# Exploring a minibinder for adenylyl-sulfate kinase, swap by swap

The surface in question is a mostly helical patch on adenylyl-sulfate kinase from Hyphomicrobiales. Methionines, a leucine, an isoleucine and a tyrosine give it a greasy character, with charged and polar side chains around them. A 68-residue minibinder with three helices covers the patch.

Target sequence: MKVLIMGLPNSGKTFLAKKIAEILKVPNINADALRQMCNDWEFSEAGRERQSERMAMIANYENQRNDYVICDFVCPTRKTREIFKAGFVIWMDTSRPCKYPDTIKIFENPKKFDYRVTAFDDADVEKIIIKLLERKNTKIRKS

Starting binder sequence: MEELKEFFGLIEKYFPNPDFDFDEFVKIFKKELKEEKKKKGKLSKEQIKNLAAYEMYKYLKEKEKKKQ

Here is the predicted structure of the unmutated complex.
């Protein structure tokens, strides 16, 4: 299952991703680290879509050998989320300030999500883990 | 051969201008592709694409650690 933790920069995505990945003992893929490795800091529409495709390809491979793959990714638009094709969407909808007006301008609040974080606390981590485990059991029964 | 063409197209599009040893990476990818075929048999274009992206990600990640 590809788990998308999406939201504006500075919303707490990376902190949540690290906690979940540590508990589940699964890979954690950080989109900004990937841009750094590729030296690709193009933030146009094409650049955002290319990043989503990179994240999807890597996550798709990791998902073949892991029950969960935690993906820490702004994923700001409906199109970038459609490209990524997450199995579980966590929306970091916190009131934390964002320094990047261009990102705020293009950001589209998701209409489809599985968990929304508004005031992030430790209880969110436990609740998310329970929901991920429930979703996996449901998917196995339907297969 | 066609598998290498798919790999080169992916590298050019999604991993532009990485600082890496191309010949070294090609050797790694050929090895990992062979192992994947042993596990799964004939691979689709999508499977080859995902493998190539993952192997490049892993390679760049390890190379970044060595520079530190």

All the structures and binding effects described here are computed predictions, not measurements. Each mutant is built from and compared with the parent sequence, meaning the best design up to that point.

## Phe15Tyr/Asn50Gln/Ala53Leu

This triple swap is predicted to be strongly deleterious. In the parent, the binder's Phe15 reaches from a loop to the target's Cys38 and Arg54. On the third helix, Ala53 sits against the target's Met57, while Asn50 only grazes the surface.

The mutant cannot be placed on the target with confidence, so its contacts are unknown. Every swap adds bulk, and crowding is a plausible cause, especially where leucine replaces a small alanine. No single swap can be blamed, though, and the starting sequence stays.

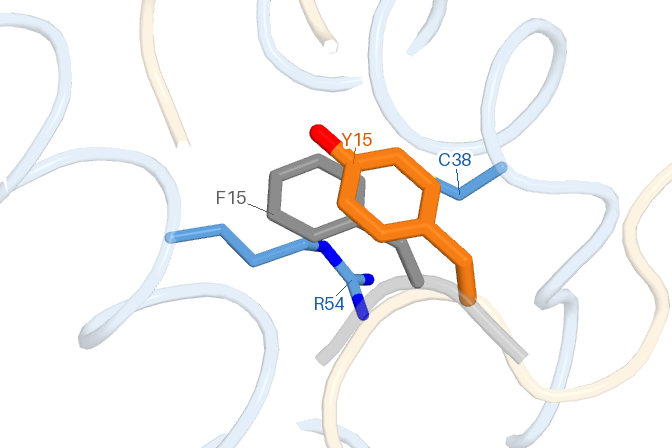
Phe15Tyr beside the target's Cys38 and Arg54, with the old side chain in gray, the new one in orange and target residues in blue. In every panel, a dashed line is a polar contact in that particular model; the discussion ignores those that don't recur across predictions.

## Tyr54His/Leu60Asp

Together, Tyr54His and Leu60Asp are expected to reduce affinity sharply. Both lie on the binder's third helix, where Tyr54 rests against the target's Tyr61, Glu62 and Arg65 and hydrogen bonds to that arginine. Leu60 meets the target's Met37.

No reliable binding arrangement emerges. Histidine lacks tyrosine's reach, and aspartate brings a charge to a nonpolar neighbor, so either could be responsible. The pair is dropped.

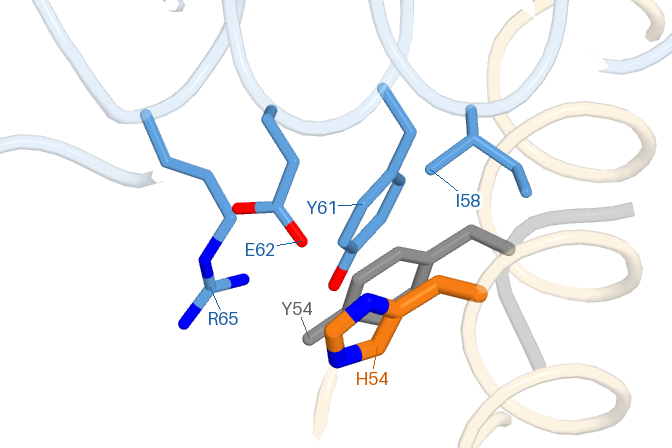
Tyr54His with the target's Ile58, Tyr61, Glu62 and Arg65.

## Pro16His/Glu36Met/Tyr57Leu

A large deleterious effect is predicted for this combination. The binder's Pro16 only brushes the target's Cys38, but the other positions are well engaged. Glu36, on the second helix, leans on the target's Tyr61 and hydrogen bonds to it. Tyr57, on the third, nestles among the target's Leu34, Met37 and Ile58.

The mutant's position on the target is uncertain. Methionine is a poor substitute for a hydrogen-bonding carboxylate, leucine may underfill the space of an aromatic ring, and losing proline could loosen the loop. These possibilities cannot be separated, and the parent is unchanged.

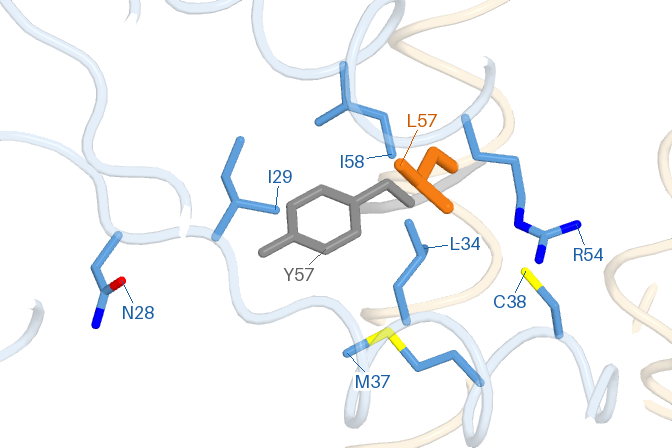
Tyr57Leu, laid onto the parent's pose, with target residues including Leu34, Met37 and Ile58.

## Pro18Val

Pro18Val is predicted to be beneficial. The proline, in the loop after the binder's first helix, has no lasting contact with the target, whereas valine settles against the target's Cys38. Next door, the binder's Asn17 gains a hydrogen bond to the backbone of the target's Asn39, although the binder's Tyr14 loses touch with the target's Arg50.

Valine's nonpolar branches suit a cysteine, and removing the proline ring may let the loop fit more closely. With only one swap, the credit is clear. This mutant becomes the parent sequence.

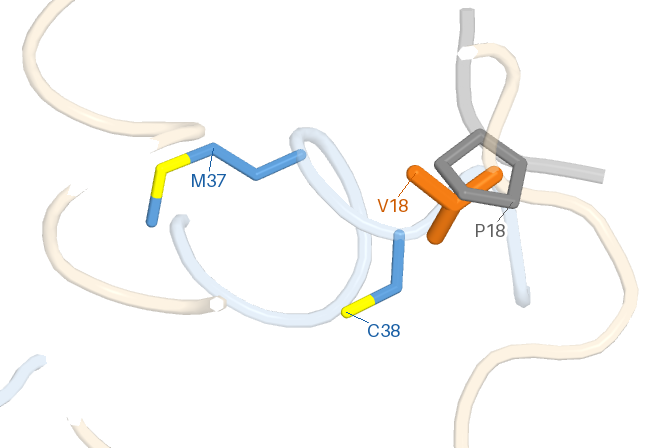
Pro18Val next to the target's Met37 and Cys38.

## Tyr57Asp/Leu60Phe

The prediction for Tyr57Asp/Leu60Phe is strongly deleterious. In the parent, both binder residues touch the target's Met37, and Tyr57 also covers the target's Leu34 and Ile58.

No trustworthy model of this complex results. Aspartate would pay heavily to shed its water among such greasy neighbors, which makes it a natural suspect, but the bulkier phenylalanine could also fit badly. Neither swap is kept.

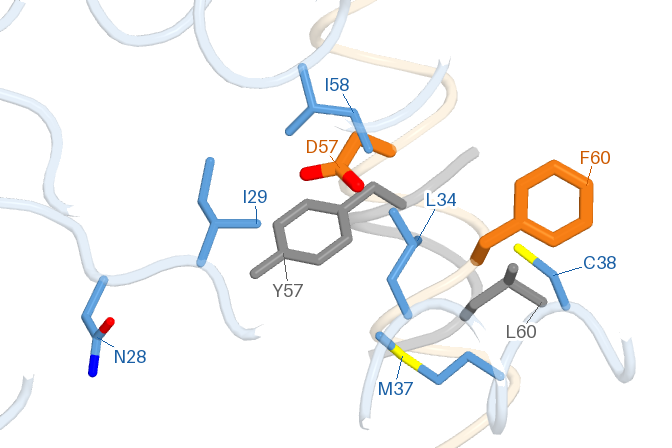
Tyr57Asp/Leu60Phe, laid onto the parent's pose, with target residues including Leu34, Met37 and Ile58.

## Phe22Val/Leu51Phe

These two swaps are expected to enhance affinity. Position 22, on the binder's second helix, has no persistent target contact with either side chain. Position 51, on the third helix, lies against the target's Tyr61 both before and after.

A phenylalanine ring may give that tyrosine a broader partner than leucine does. Valine could also alter how the binder's helices fit together, so the gain belongs to the pair. Both swaps enter the parent sequence.

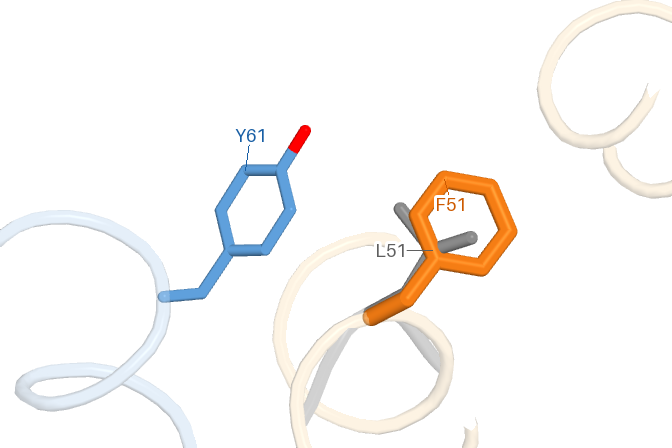
Leu51Phe against the target's Tyr61.

## Asn17Leu

Asn17Leu is predicted to be neutral. The binder's asparagine touches the target's Asn39 and hydrogen bonds to its backbone. Leucine gives up that bond but contacts both Asn39 and Asp40 on the target.

Wider contact seems to offset the lost bond, suggesting that this loop position is forgiving. The parent keeps its asparagine.

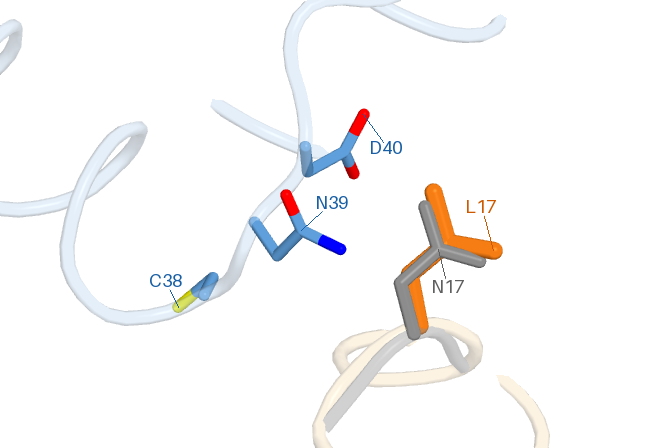
Asn17Leu alongside the target's Cys38, Asn39 and Asp40.

## Phe15Ile/Phe51Tyr

This double mutant is expected to reduce affinity. Isoleucine at binder position 15 still reaches the target's Cys38 but no longer its Arg54. Tyrosine at position 51 stays against the target's Tyr61.

Nearby contacts shift too. The binder's Tyr14 loses its backbone hydrogen bond with the target's Arg54, and the binder's Asn17 lets go of the target's Asn39. In exchange, Tyr14 touches the target's Arg50 and hydrogen bonds to its Glu53, which also forms a salt bridge with the binder's Lys13.

The losses cluster around position 15, hinting that its flat ring helps seat the loop, though the new hydroxyl at 51 may contribute. The parent retains both phenylalanines.

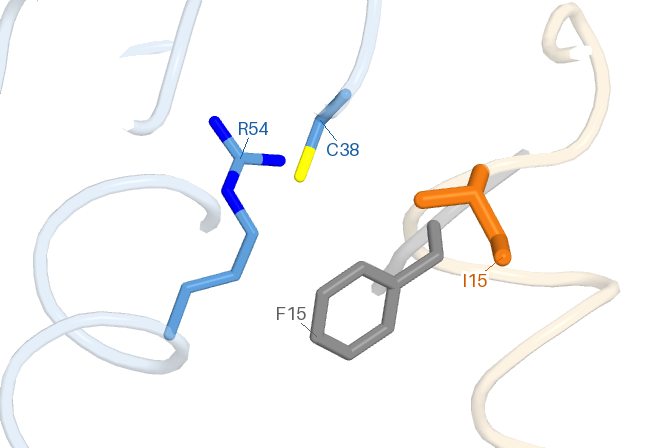
Phe15Ile with the target's Cys38 and Arg54.

## Asn17Lys/Lys49Glu

No real change in affinity is predicted for Asn17Lys/Lys49Glu. The binder's new Lys17 trades the backbone hydrogen bond for contact with both Asn39 and Asp40 of the target. On the third helix, Lys49 rests on the target's Met57, which the shorter glutamate hardly reaches. The binder's Tyr54 also gains close contact with the target's Arg65.

Small gains and losses may cancel, or neither swap may matter much. The pair is not adopted.

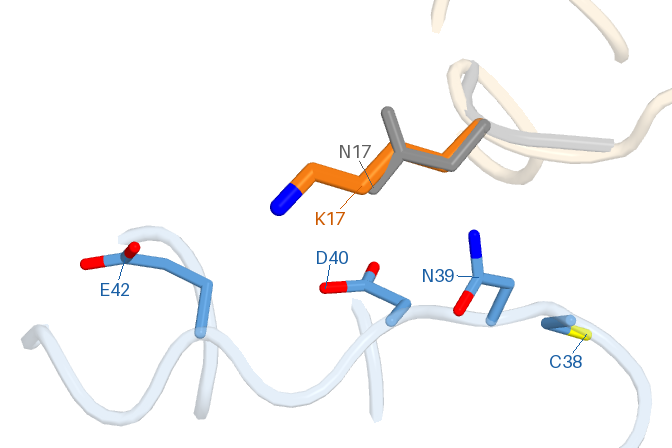
Asn17Lys near the target's Cys38, Asn39, Asp40 and Glu42.

## Lys61Gln

The predicted effect of Lys61Gln is neutral. This position on the binder's third helix touches the target's Met37 with either residue. The contact probably relies on the carbon stretch of the side chain more than on its charged tip. Lysine stays.

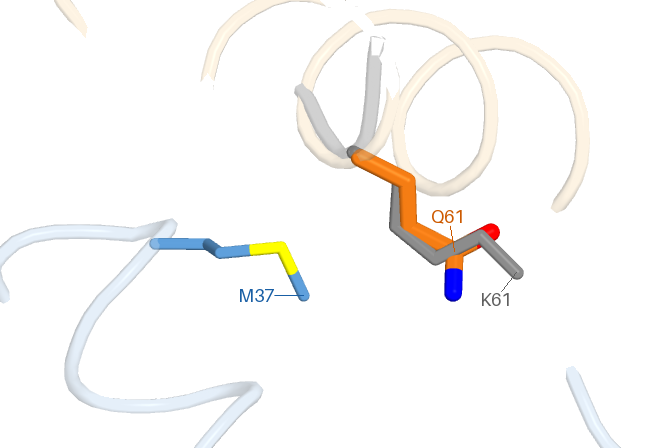
Lys61Gln beside the target's Met37.

## Glu2Asp/Asn17Lys/Lys66Glu

This trio is predicted to be beneficial. Positions 2 and 66, near the ends of the binder, make no sustained target contact before or after. Lys17 again gives up the backbone hydrogen bond and lies against the target's Asn39 and Asp40, this time close to the like charge of the target's Arg50. The binder's Asn50 gains contact with the target's Tyr61.

The contacts do not readily explain the gain. Lysine could suit the acidic Asp40, but the same swap brought no net benefit alongside Lys49Glu, and the distant swaps may act indirectly. All three carry forward into the parent sequence.

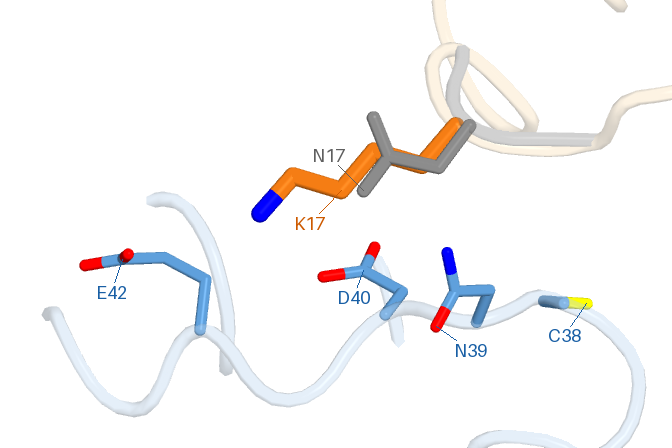
Asn17Lys in this mutant, with the target's Cys38, Asn39, Asp40 and Glu42.

## Glu62Gln

Swapping the binder's Glu62 for glutamine is expected to leave affinity about the same. Neither side chain engages the target from this spot on the third helix, so removing the charge presumably has little to act on. The parent stands.

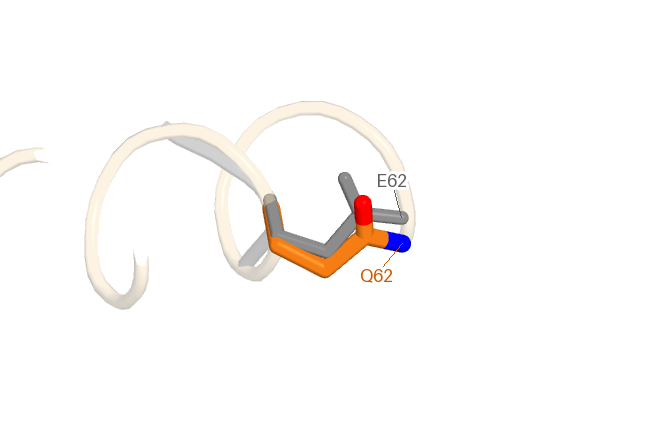
Glu62Gln on the binder, with no target residue close enough to be drawn.

## Tyr14Arg/Leu60Val

Tyr14Arg/Leu60Val is predicted to be highly deleterious. On the binder's first helix, arginine preserves the tyrosine's contacts with the target's Glu53 and Met57 and its backbone hydrogen bond with the target's Arg54. It even adds a salt bridge to Glu53. Valine still touches the target's Met37. Elsewhere, the binder's Lys17 moves away from the target's Asp40 and Arg50, and the binder's Asn50 loses the target's Asn60.

These modest shifts do not account for so large a drop. Arginine may cover methionine less well than a ring does, and valine is shorter than leucine and less favorable in a helix. A new salt bridge is no guarantee of a better design, and both swaps are discarded.

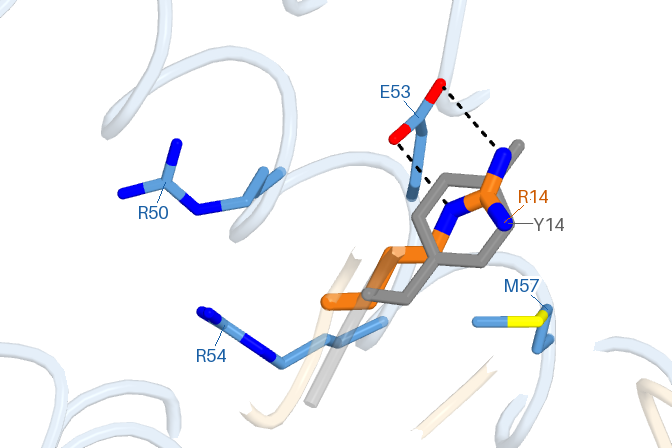
Tyr14Arg among the target's Arg50, Glu53, Arg54 and Met57.

## Glu64Met

Glu64Met comes out as neutral in the prediction. Near the end of the binder's third helix, glutamate touches the target's Met37, and methionine extends that contact to the target's Gln36. Meanwhile, the binder's Asn50 loses contact with the target's Asn60 and Tyr61. The changes may balance, and glutamate remains.

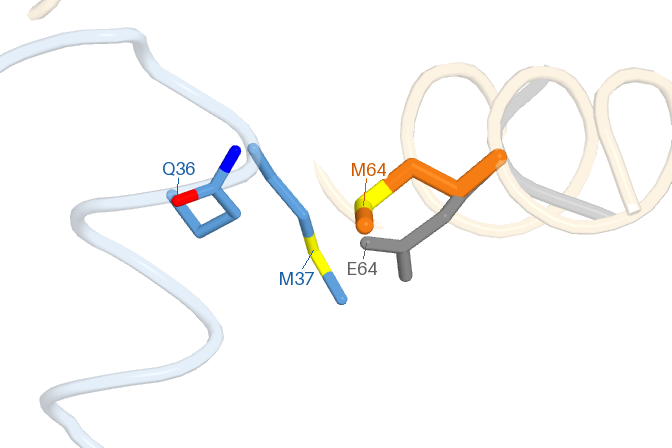
Glu64Met with the target's Gln36 and Met37.

## Glu46Asn

Affinity is expected to hold steady with Glu46Asn. The glutamate, early in the binder's third helix, only skims the target's Asn60, and the shorter asparagine makes no regular contact. There seems to be little to lose here, and the swap is not taken up.

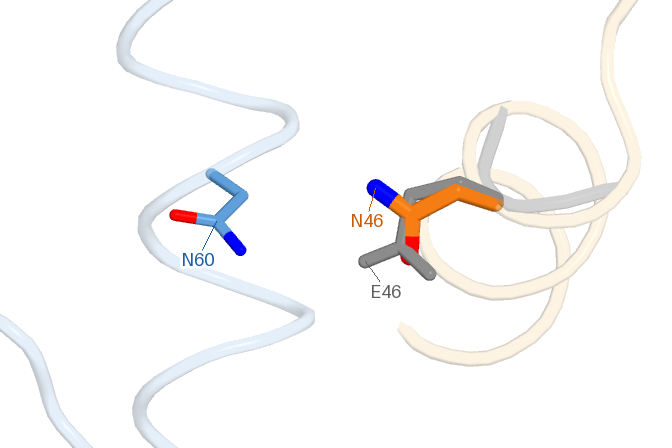
Glu46Asn near the target's Asn60.

## Lys13Arg

Lys13Arg is predicted to be neutral. From the binder's first helix, either side chain makes only glancing contact with the target's Arg50. Keeping the same charge at the fringe of the interface apparently changes little, so the parent keeps lysine.

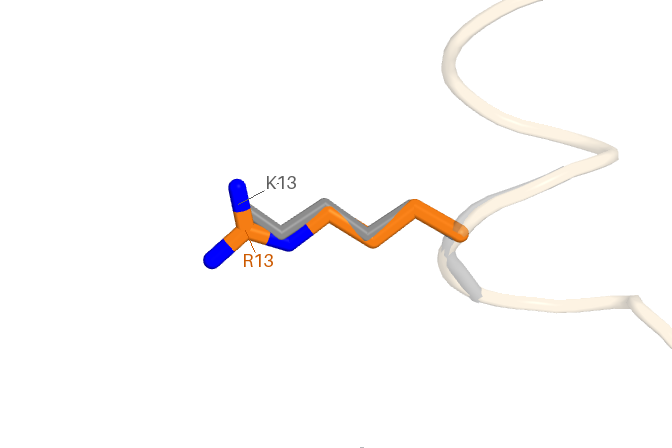
Lys13Arg on the binder, with no target residue near enough to be drawn.

## The overall best design

The best design carries Glu2Asp/Asn17Lys/Pro18Val/Phe22Val/Leu51Phe/Lys66Glu. It is predicted to bind far better than the starting sequence, and its interface is modelled with confidence.

Final binder sequence: MDELKEFFGLIEKYFPKVDFDVDEFVKIFKKELKEEKKKKGKLSKEQIKNFAAYEMYKYLKEKEKEKQ

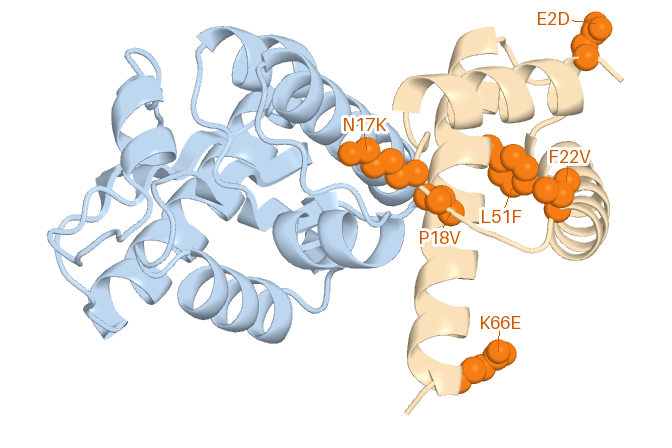
The whole final complex, with the target in pale blue, the binder in pale orange and side chains that differ from the start as orange spheres.

## What this target wants from a binder

The predictions favor nonpolar and aromatic cover for the target's greasy patches. The binder's Tyr57 lies over the target's Leu34, Met37 and Ile58, with Leu60 also on Met37. The binder's Leu10, Tyr14 and small Ala53 gather around the target's Met57. The target's Tyr61 is met by the binder's Phe51 and Tyr54 and hydrogen bonded by its Glu36. At the edge, the binder's Tyr54 and Lys40 hydrogen bond to the target's Arg65 and Gln64, respectively.

In the binder's loop, the predictions favor phenylalanine at 15 and valine at 18, both against the target's Cys38. Valine at 18 is the only gain traced to a single swap. Binder position 17 accepts varied side chains, and the swaps tried at 13, 46, 61, 62 and 64 make little difference.

The predictions argue against shrinking the binder's aromatic residues at 15, 54 and 57, putting charge at 14, 57 or 60, and adding bulk at 53. Those swaps were all made in combinations, so they are reasons for caution rather than individually established rules.